# Side-chain requirements of a minibinder against a crystallin-related protein

An exposed β-strand poses a twofold chemical problem. Its backbone needs precisely aligned hydrogen-bond partners to replace water, while the side chains around it need a surface of matching shape and polarity. The site considered here, on a beta/gamma crystallin-related protein from Prosthecobacter sp., presents such a strand among nonpolar, hydroxyl-bearing and acidic residues.

Target sequence: MKLHHTLLLTLFGLLTLASCSGHLPNTSPAYYNPNCYANIYEDSDLHGEVVQIQGPASFSSLKHLKGRDWDSMISSIQTGPGCWLVLYKDKDFKDTSMVIGPNTTTAKLGEMDDEVESIKVFDRLP

Starting sequence of the 66-residue minibinder: QPEGEPVKLTADQVRRILAARFRENPNAVYLVRRNKDGTSTVEDVTNGRSRRPSKAELERLAREGQ

Predicted complex (target, then binder):
Amino acid sequence: MKLHHTLLLTLFGLLTLASCSGHLPNTSPAYYNPNCYANIYEDSDLHGEVVQIQGPASFSSLKHLKGRDWDSMISSIQTGPGCWLVLYKDKDFKDTSMVIGPNTTTAKLGEMDDEVESIKVFDRLP
Amino acid sequence: QPEGEPVKLTADQVRRILAARFRENPNAVYLVRRNKDGTSTVEDVTNGRSRRPSKAELERLAREGQ
């Protein structure tokens, strides 16, 4: 029985997904997708302080996001046309998450309001 | 008092459901609650309105998201 080439293809596909979502730093834009961004807001209804994050990227903690502490502060969000955003209630991408697709204004986060402690930014469906 | 029985889903089912739902409505927003047993439940919170998709709807979305 020769090597199962299908198994090798599966391994490559798995590595591709993991590498994209977890590798890129939040401030390394050289090969980022210019459509893969999100604006996060301190207050509901797109009010208050705003910072833009770019992807693909992962923020296992928001304590030092774009030079500021955004832990448990996010109340509204806008996603760019190539951005899939996943908000997590706990650090390190744990617990309840909220998944937001591209070109979407989320004016209220509901039970995630002031609860977000980590984020993943994807340029494709996660 | 239960908000209806939440449908417990595997990680793969959630991924397929999201894929199909976002094709239907790119502006969809889903809340995914992770249970301690490794399963998840989902809630559609698009436009700030909370809705629990029916089991039939979730099964359809999972099939279409293959």

All structures and effects on binding described here are inferred by computation, not observed in experiments.

In the starting design, the binder's first strand pairs with the target through backbone hydrogen bonds from Tyr30 to target Val99 and from Val32 to target Ser97. Binder Val29 and Leu31 lie against target Met98 and its surroundings, while Phe22, on the first helix, meets target Trp84, Val99, Ile100, Gly101 and Leu125. Binder Asn27 hydrogen-bonds to target Asn103 and Thr104, and Arg33 forms a salt bridge with target Glu111. Each variant is made from the running best and compared with it.

## A28R and V32T

Together, A28R and V32T leave predicted binding about the same. In the binder loop, Ala28 only grazes the target, whereas Arg28 makes a backbone hydrogen bond with target Gly101. Thr32 keeps valine's pairing with target Ser97 and, having a hydroxyl, adds hydrogen bonds to that residue. Binder Pro26 also reaches target Pro102, but Asn27 loses its bonds to target Asn103 and Thr104. Gains and losses may cancel, and the starting design is kept.

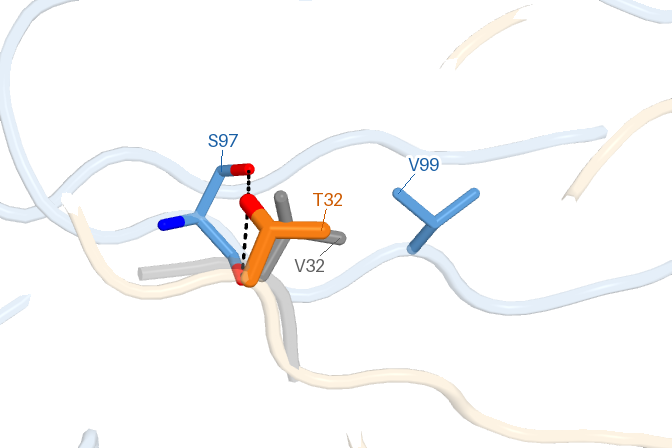
V32T beside target Ser97 and Val99, with the old side chain in gray, the new one in orange and target residues in blue. Each close-up shows one of several predicted models, with close polar atoms joined by dashes; the text follows the consensus of the predictions, so the two can differ.

## Y30I, V32I and A62I

The variant with Y30I, V32I and A62I is a better predicted binder and becomes the running best. Strand positions 30 and 32 retain their backbone bonds to target Val99 and Ser97, and position 62, in the second helix, has no lasting target contact before or after. The contacts therefore do not explain the gain. Isoleucine is β-branched and suits an extended backbone, but no single substitution can be credited.

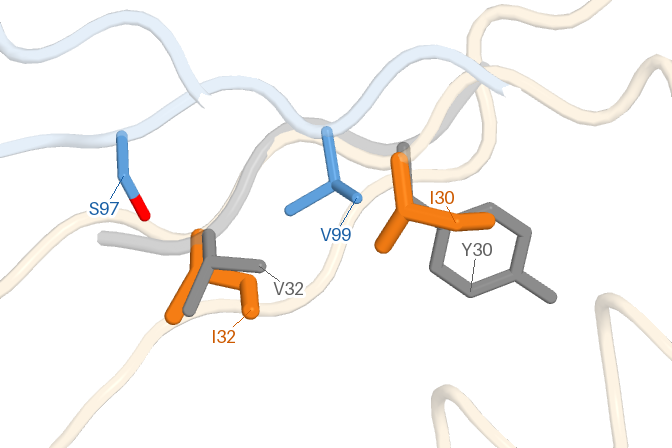
Y30I and V32I with target Ser97 and Val99.

## A19V, N27D and R33H

The predicted effect of A19V, N27D and R33H is neutral. Helix residue Val19 reaches target Leu125 more fully than alanine does. Asp27, lacking the amide donor, gives up the bonds that Asn27 now makes to target Thr104 and the Pro102 backbone. His33 trades the salt bridge for a hydrogen bond to target Glu111 and rests against it and Thr96. Added packing may offset the polar losses, and none of these substitutions is carried forward.

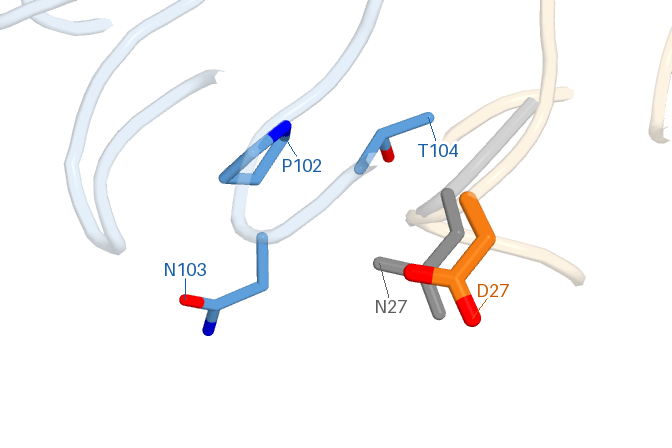
N27D with target Pro102, Asn103 and Thr104.

## I30L and V45I

I30L with V45I is expected to make little difference, so the running best stands. Leu30 preserves the bond to target Val99, which uses only backbone atoms. In a binder loop, the longer Ile45 settles against target Met98, which Val45 only brushes, but this added nonpolar contact brings no evident net benefit.

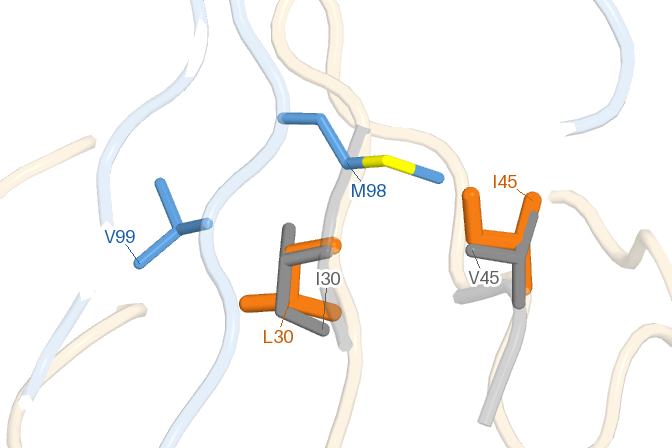
I30L and V45I with target Met98 and Val99.

## Q13E, R33K and S50P

Combining Q13E, R33K and S50P is expected to help, and all three are carried forward. Lys33, positively charged like arginine, maintains the salt bridge to target Glu111. Helix position 13 and loop position 50 have no persistent target contact in either form. Proline might stiffen its loop, but the contacts themselves offer no explanation.

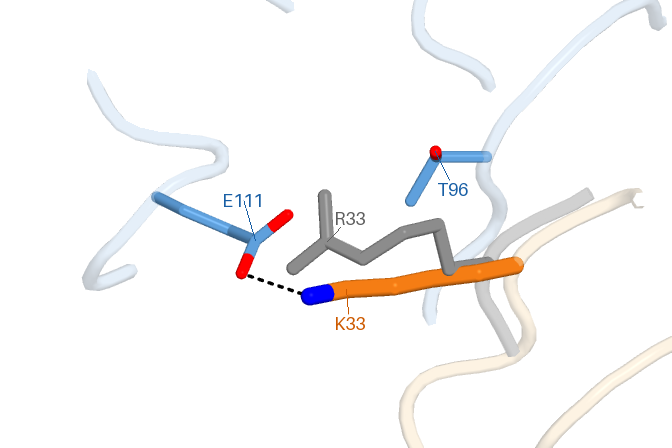
R33K with target Thr96 and Glu111.

## E3N and A20G

For E3N and A20G, the predicted effect is positive, making this variant the running best. Neither loop position 3 nor helix position 20 steadily engages the target, before or after. The pair removes a negative charge and a methyl group, and any influence on the interface is presumably indirect.

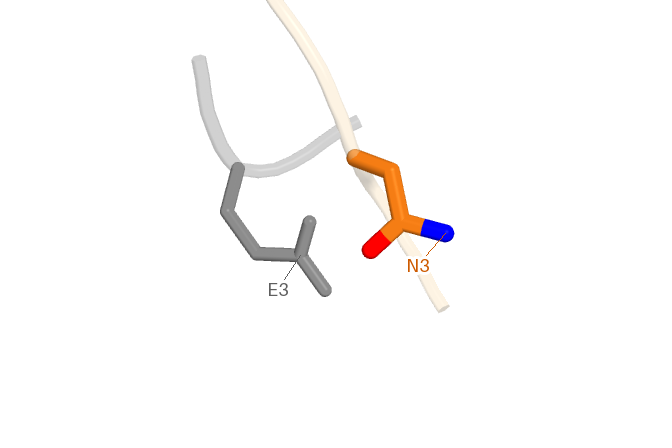
E3N, with no target residue near enough to be drawn.

## R15Q, L18Q and F22L

The first-helix substitutions R15Q, L18Q and F22L give a much poorer predicted binder and are discarded. Gln15 moves against target Pro126, and Gln18 keeps leucine's contact with target Val99 while adding a hydrogen bond to Ser97. Leu22, however, holds only target Val99 and Leu125, losing Trp84, Ile100 and Gly101. Binder Asn27 also loses its bond to target Asn103. Removal of the broad aromatic ring plausibly outweighs the new contacts, although a polar glutamine beside Val99 may also be costly.

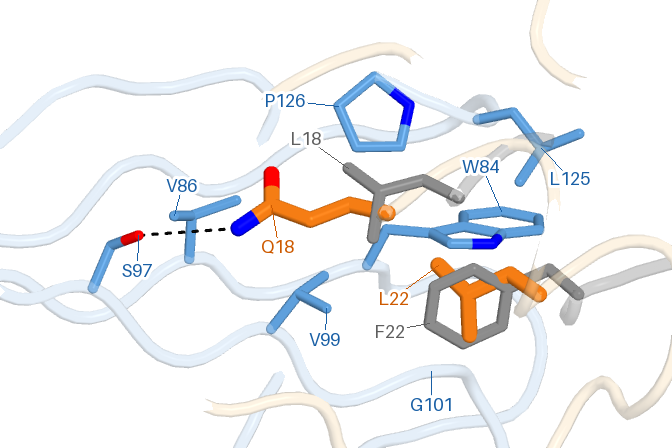
F22L and L18Q with target residues including Trp84, Ser97, Val99, Gly101 and Leu125.

## P6R and I30L

P6R and I30L produce no appreciable predicted change and are not retained. Loop position 6 remains without a steady target partner, and Leu30 again pairs with target Val99 as isoleucine does. This suggests that either aliphatic side chain serves at position 30.

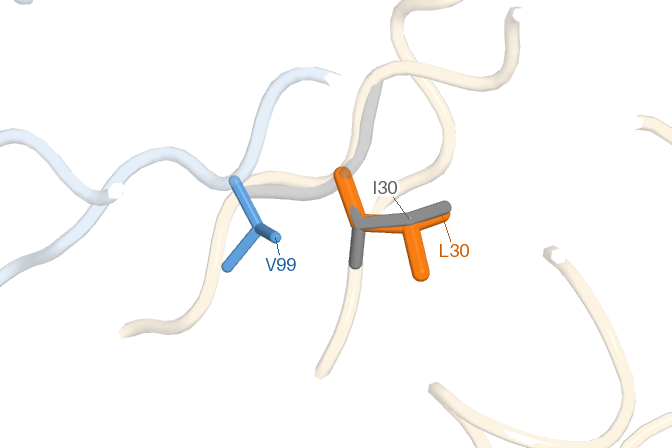
I30L with target Val99.

## A19L, F22S and P26D

A19L, F22S and P26D are together expected to hurt severely, and the running best is unchanged. Leu19 and Asp26 turn marginal contacts into closer ones with target Leu125 and Pro102, respectively. Small, polar Ser22 retains only a glancing contact with target Leu125, and binder Asn27 exchanges its bonds to target Pro102 and Asn103 for a bond to Thr104. Uncovering the nonpolar patch beneath Phe22 is a likely cause.

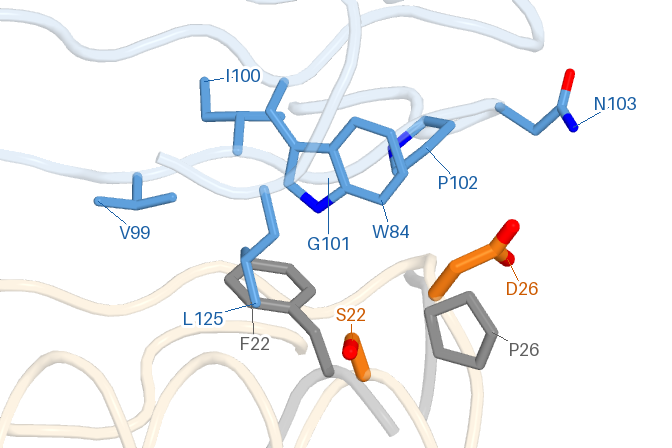
F22S and P26D with target residues including Trp84, Val99, Pro102 and Leu125.

## N27Q, I32T and K33Y

With N27Q, I32T and K33Y, the predicted effect is strongly negative, and the variant is dropped. The longer Gln27 keeps the bond to the target's Asn103 backbone but loses that to Pro102. Thr32 still pairs with target Ser97. Tyr33 lies against target Thr96 and Glu111 but cannot form lysine's salt bridge. Threonine at 32 has already appeared in a neutral variant, so the lost polar interactions are the likelier cause, though neither is isolated.

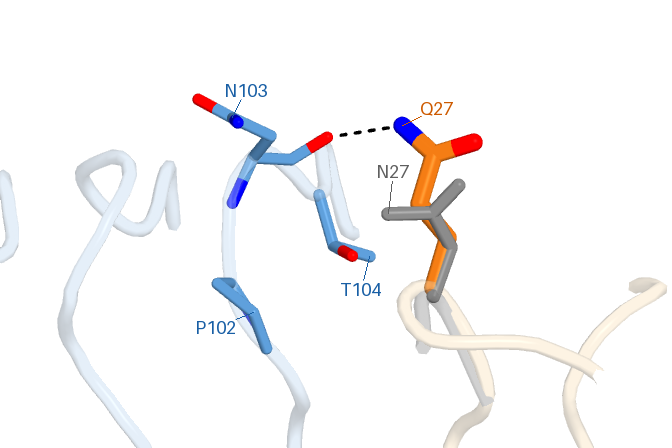
N27Q with target Pro102, Asn103 and Thr104.

## F22V, L31V and I32N

The variant carrying F22V, L31V and I32N is a far poorer predicted binder and is set aside. It cannot be placed reliably on the target, so its contacts are unknown. The valines shorten the side chains that cover target Trp84 and Met98, and asparagine favors strands less than isoleucine does. Any of these changes could contribute.

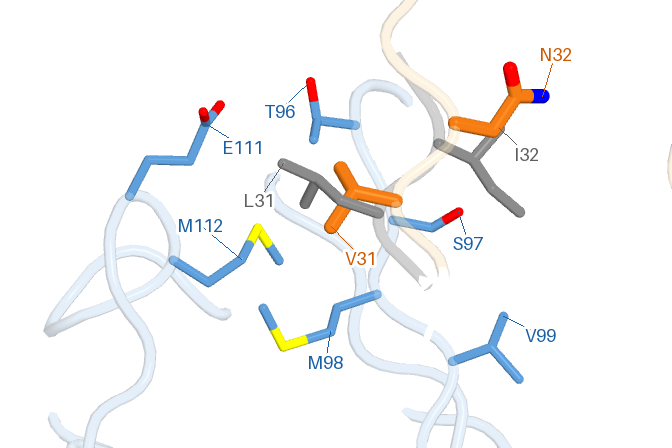
L31V and I32N laid onto the earlier design's pose, with target Thr96, Ser97, Met98, Val99, Glu111 and Met112.

## A28E and I32V

Pairing A28E with I32V is expected to hurt, so neither is adopted. In the running best, Ala28 already has a backbone bond with target Gly101. Glu28 keeps it, just as Val32 keeps the bond with target Ser97. Binder Arg34 and Val45 even gain contacts with target Asp95 and Met98. The decline is not apparent from these contacts, and could reflect either the added charge or the smaller strand residue.

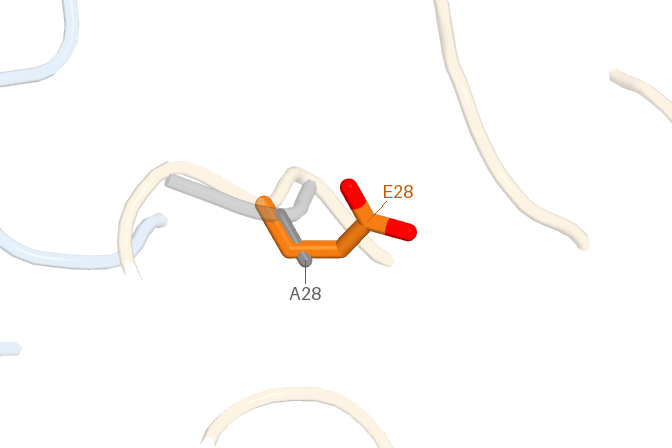
A28E, with no target residue within drawing distance.

## L9F, R15I and F22M

Introducing L9F, R15I and F22M has a large negative predicted effect, leaving the running best in place. Loop position 9 stays uninvolved, and Ile15 loses arginine's faint contact with target Pro126. Met22 reaches target Val99, Gly101 and Leu125 but not Trp84 or Ile100. Hydrophobicity alone thus seems insufficient here, perhaps because a flexible chain cannot reproduce the flat face of a ring.

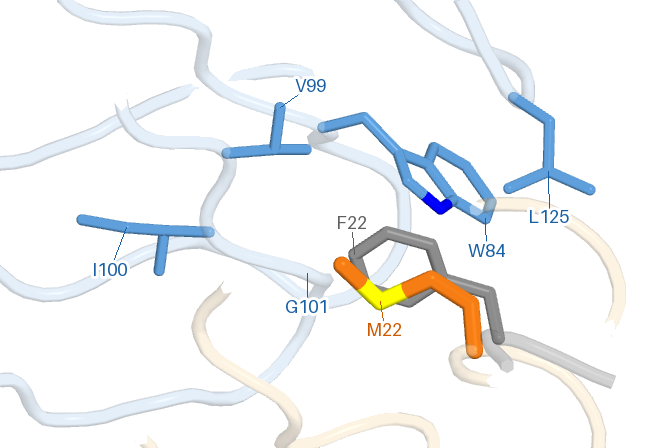
F22M with target Trp84, Val99, Ile100, Gly101 and Leu125.

## R15K and L31Y

R15K and L31Y yield a poorer predicted binder, which is not kept. Lys15, like arginine, only skims target Pro126. Tyr31 retains leucine's contacts with target Thr96, Met98, Glu111 and Met112 and adds a hydrogen bond to Glu111, yet binder Asn27 loses its bond to target Asn103. The bulkier ring may shift the paired strand, costing more than its hydroxyl gains.

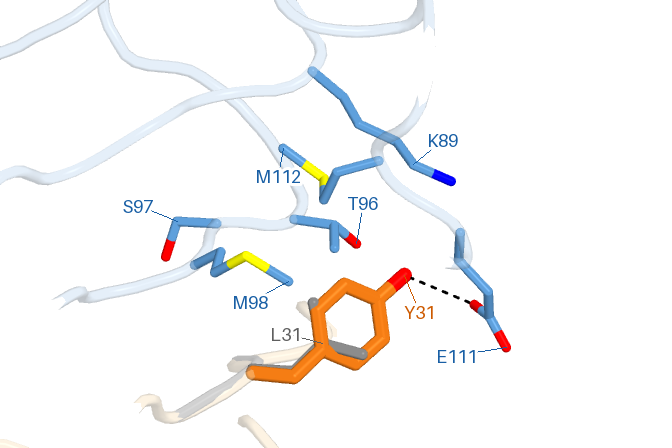
L31Y with target residues including Thr96, Met98, Glu111 and Met112.

## I32V, K33L and V45A

The predicted effect of I32V, K33L and V45A is negative, and the running best holds. Val32 preserves the backbone pairing, while Ala45 loses a marginal contact with target Met98. Uncharged Leu33 forfeits the salt bridge to target Glu111, and binder Leu31 slips away from target Thr96 and Met112. Binder Glu43 no longer sits near the like-charged Glu111, but that relief apparently fails to compensate.

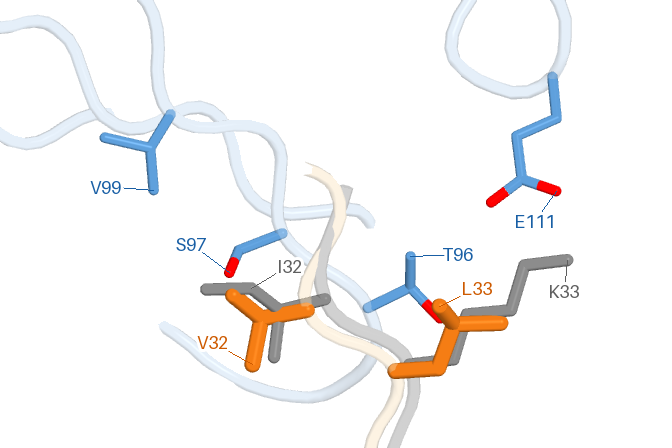
I32V and K33L with target Thr96, Ser97, Val99 and Glu111.

## F22L and I32L

F22L together with I32L is expected to hurt greatly, and neither is carried forward. Leu32 maintains the backbone bond to target Ser97, whereas Leu22 keeps only Leu125 among phenylalanine's target partners. This again points to the ring, although loss of β-branching at position 32 may add to the effect.

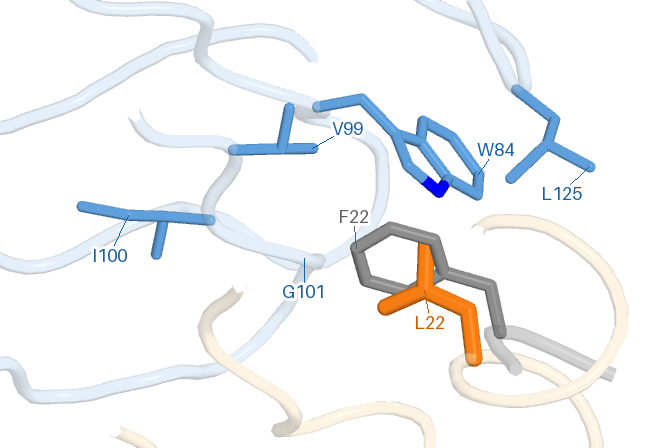
F22L with target Trp84, Val99, Ile100, Gly101 and Leu125.

## The resulting design

The overall best carries E3N, Q13E, A20G, Y30I, V32I, R33K, S50P and A62I. It is a far better predicted binder than the starting design, and its interface is modelled with confidence.

Final sequence: QPNGEPVKLTADEVRRILAGRFRENPNAVILIKRNKDGTSTVEDVTNGRPRRPSKAELERLIREGQ

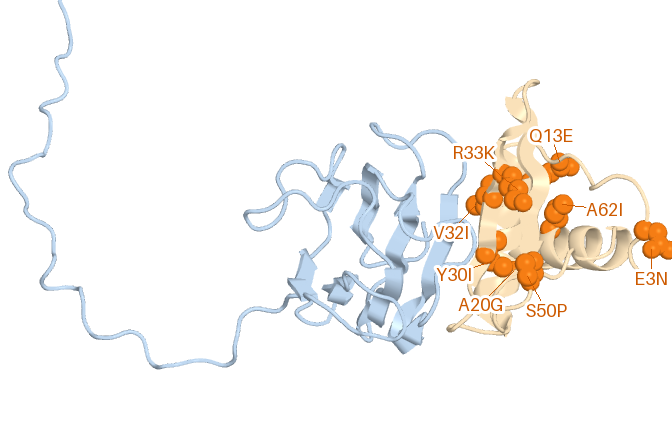
The final complex, with the target in pale blue, the binder in pale orange and side chains that differ from the start as orange spheres.

## What this target wants from a binder

The predictions favor a binder whose backbone at positions 28, 30 and 32 pairs with target Gly101, Val99 and Ser97. Alanine suits position 28, isoleucine or leucine suits 30, and isoleucine is the best-supported choice at 32. Between them, aliphatic Val29 and Leu31 cover the surface around target Met98. Polar interactions flank this segment, with Asn27 bonding to the target backbone at Pro102 and Asn103, and Lys33 meeting target Glu111. Arginine or histidine at 33 also appears tolerable.

From the helix, Leu18 contacts target Val99, and the clearest preference is for phenylalanine at 22, spanning the patch from target Trp84 to Leu125. Every variant that replaces it is a far poorer predicted binder, although each carries other substitutions too.

With the same caveat, the predictions argue against tyrosine or valine at 31, tyrosine or leucine at 33, glutamine at 27 and glutamate at 28. They favor preserving the aromatic contact, the strand pairing and a polar partner for target Glu111 over adding contacts at the rim.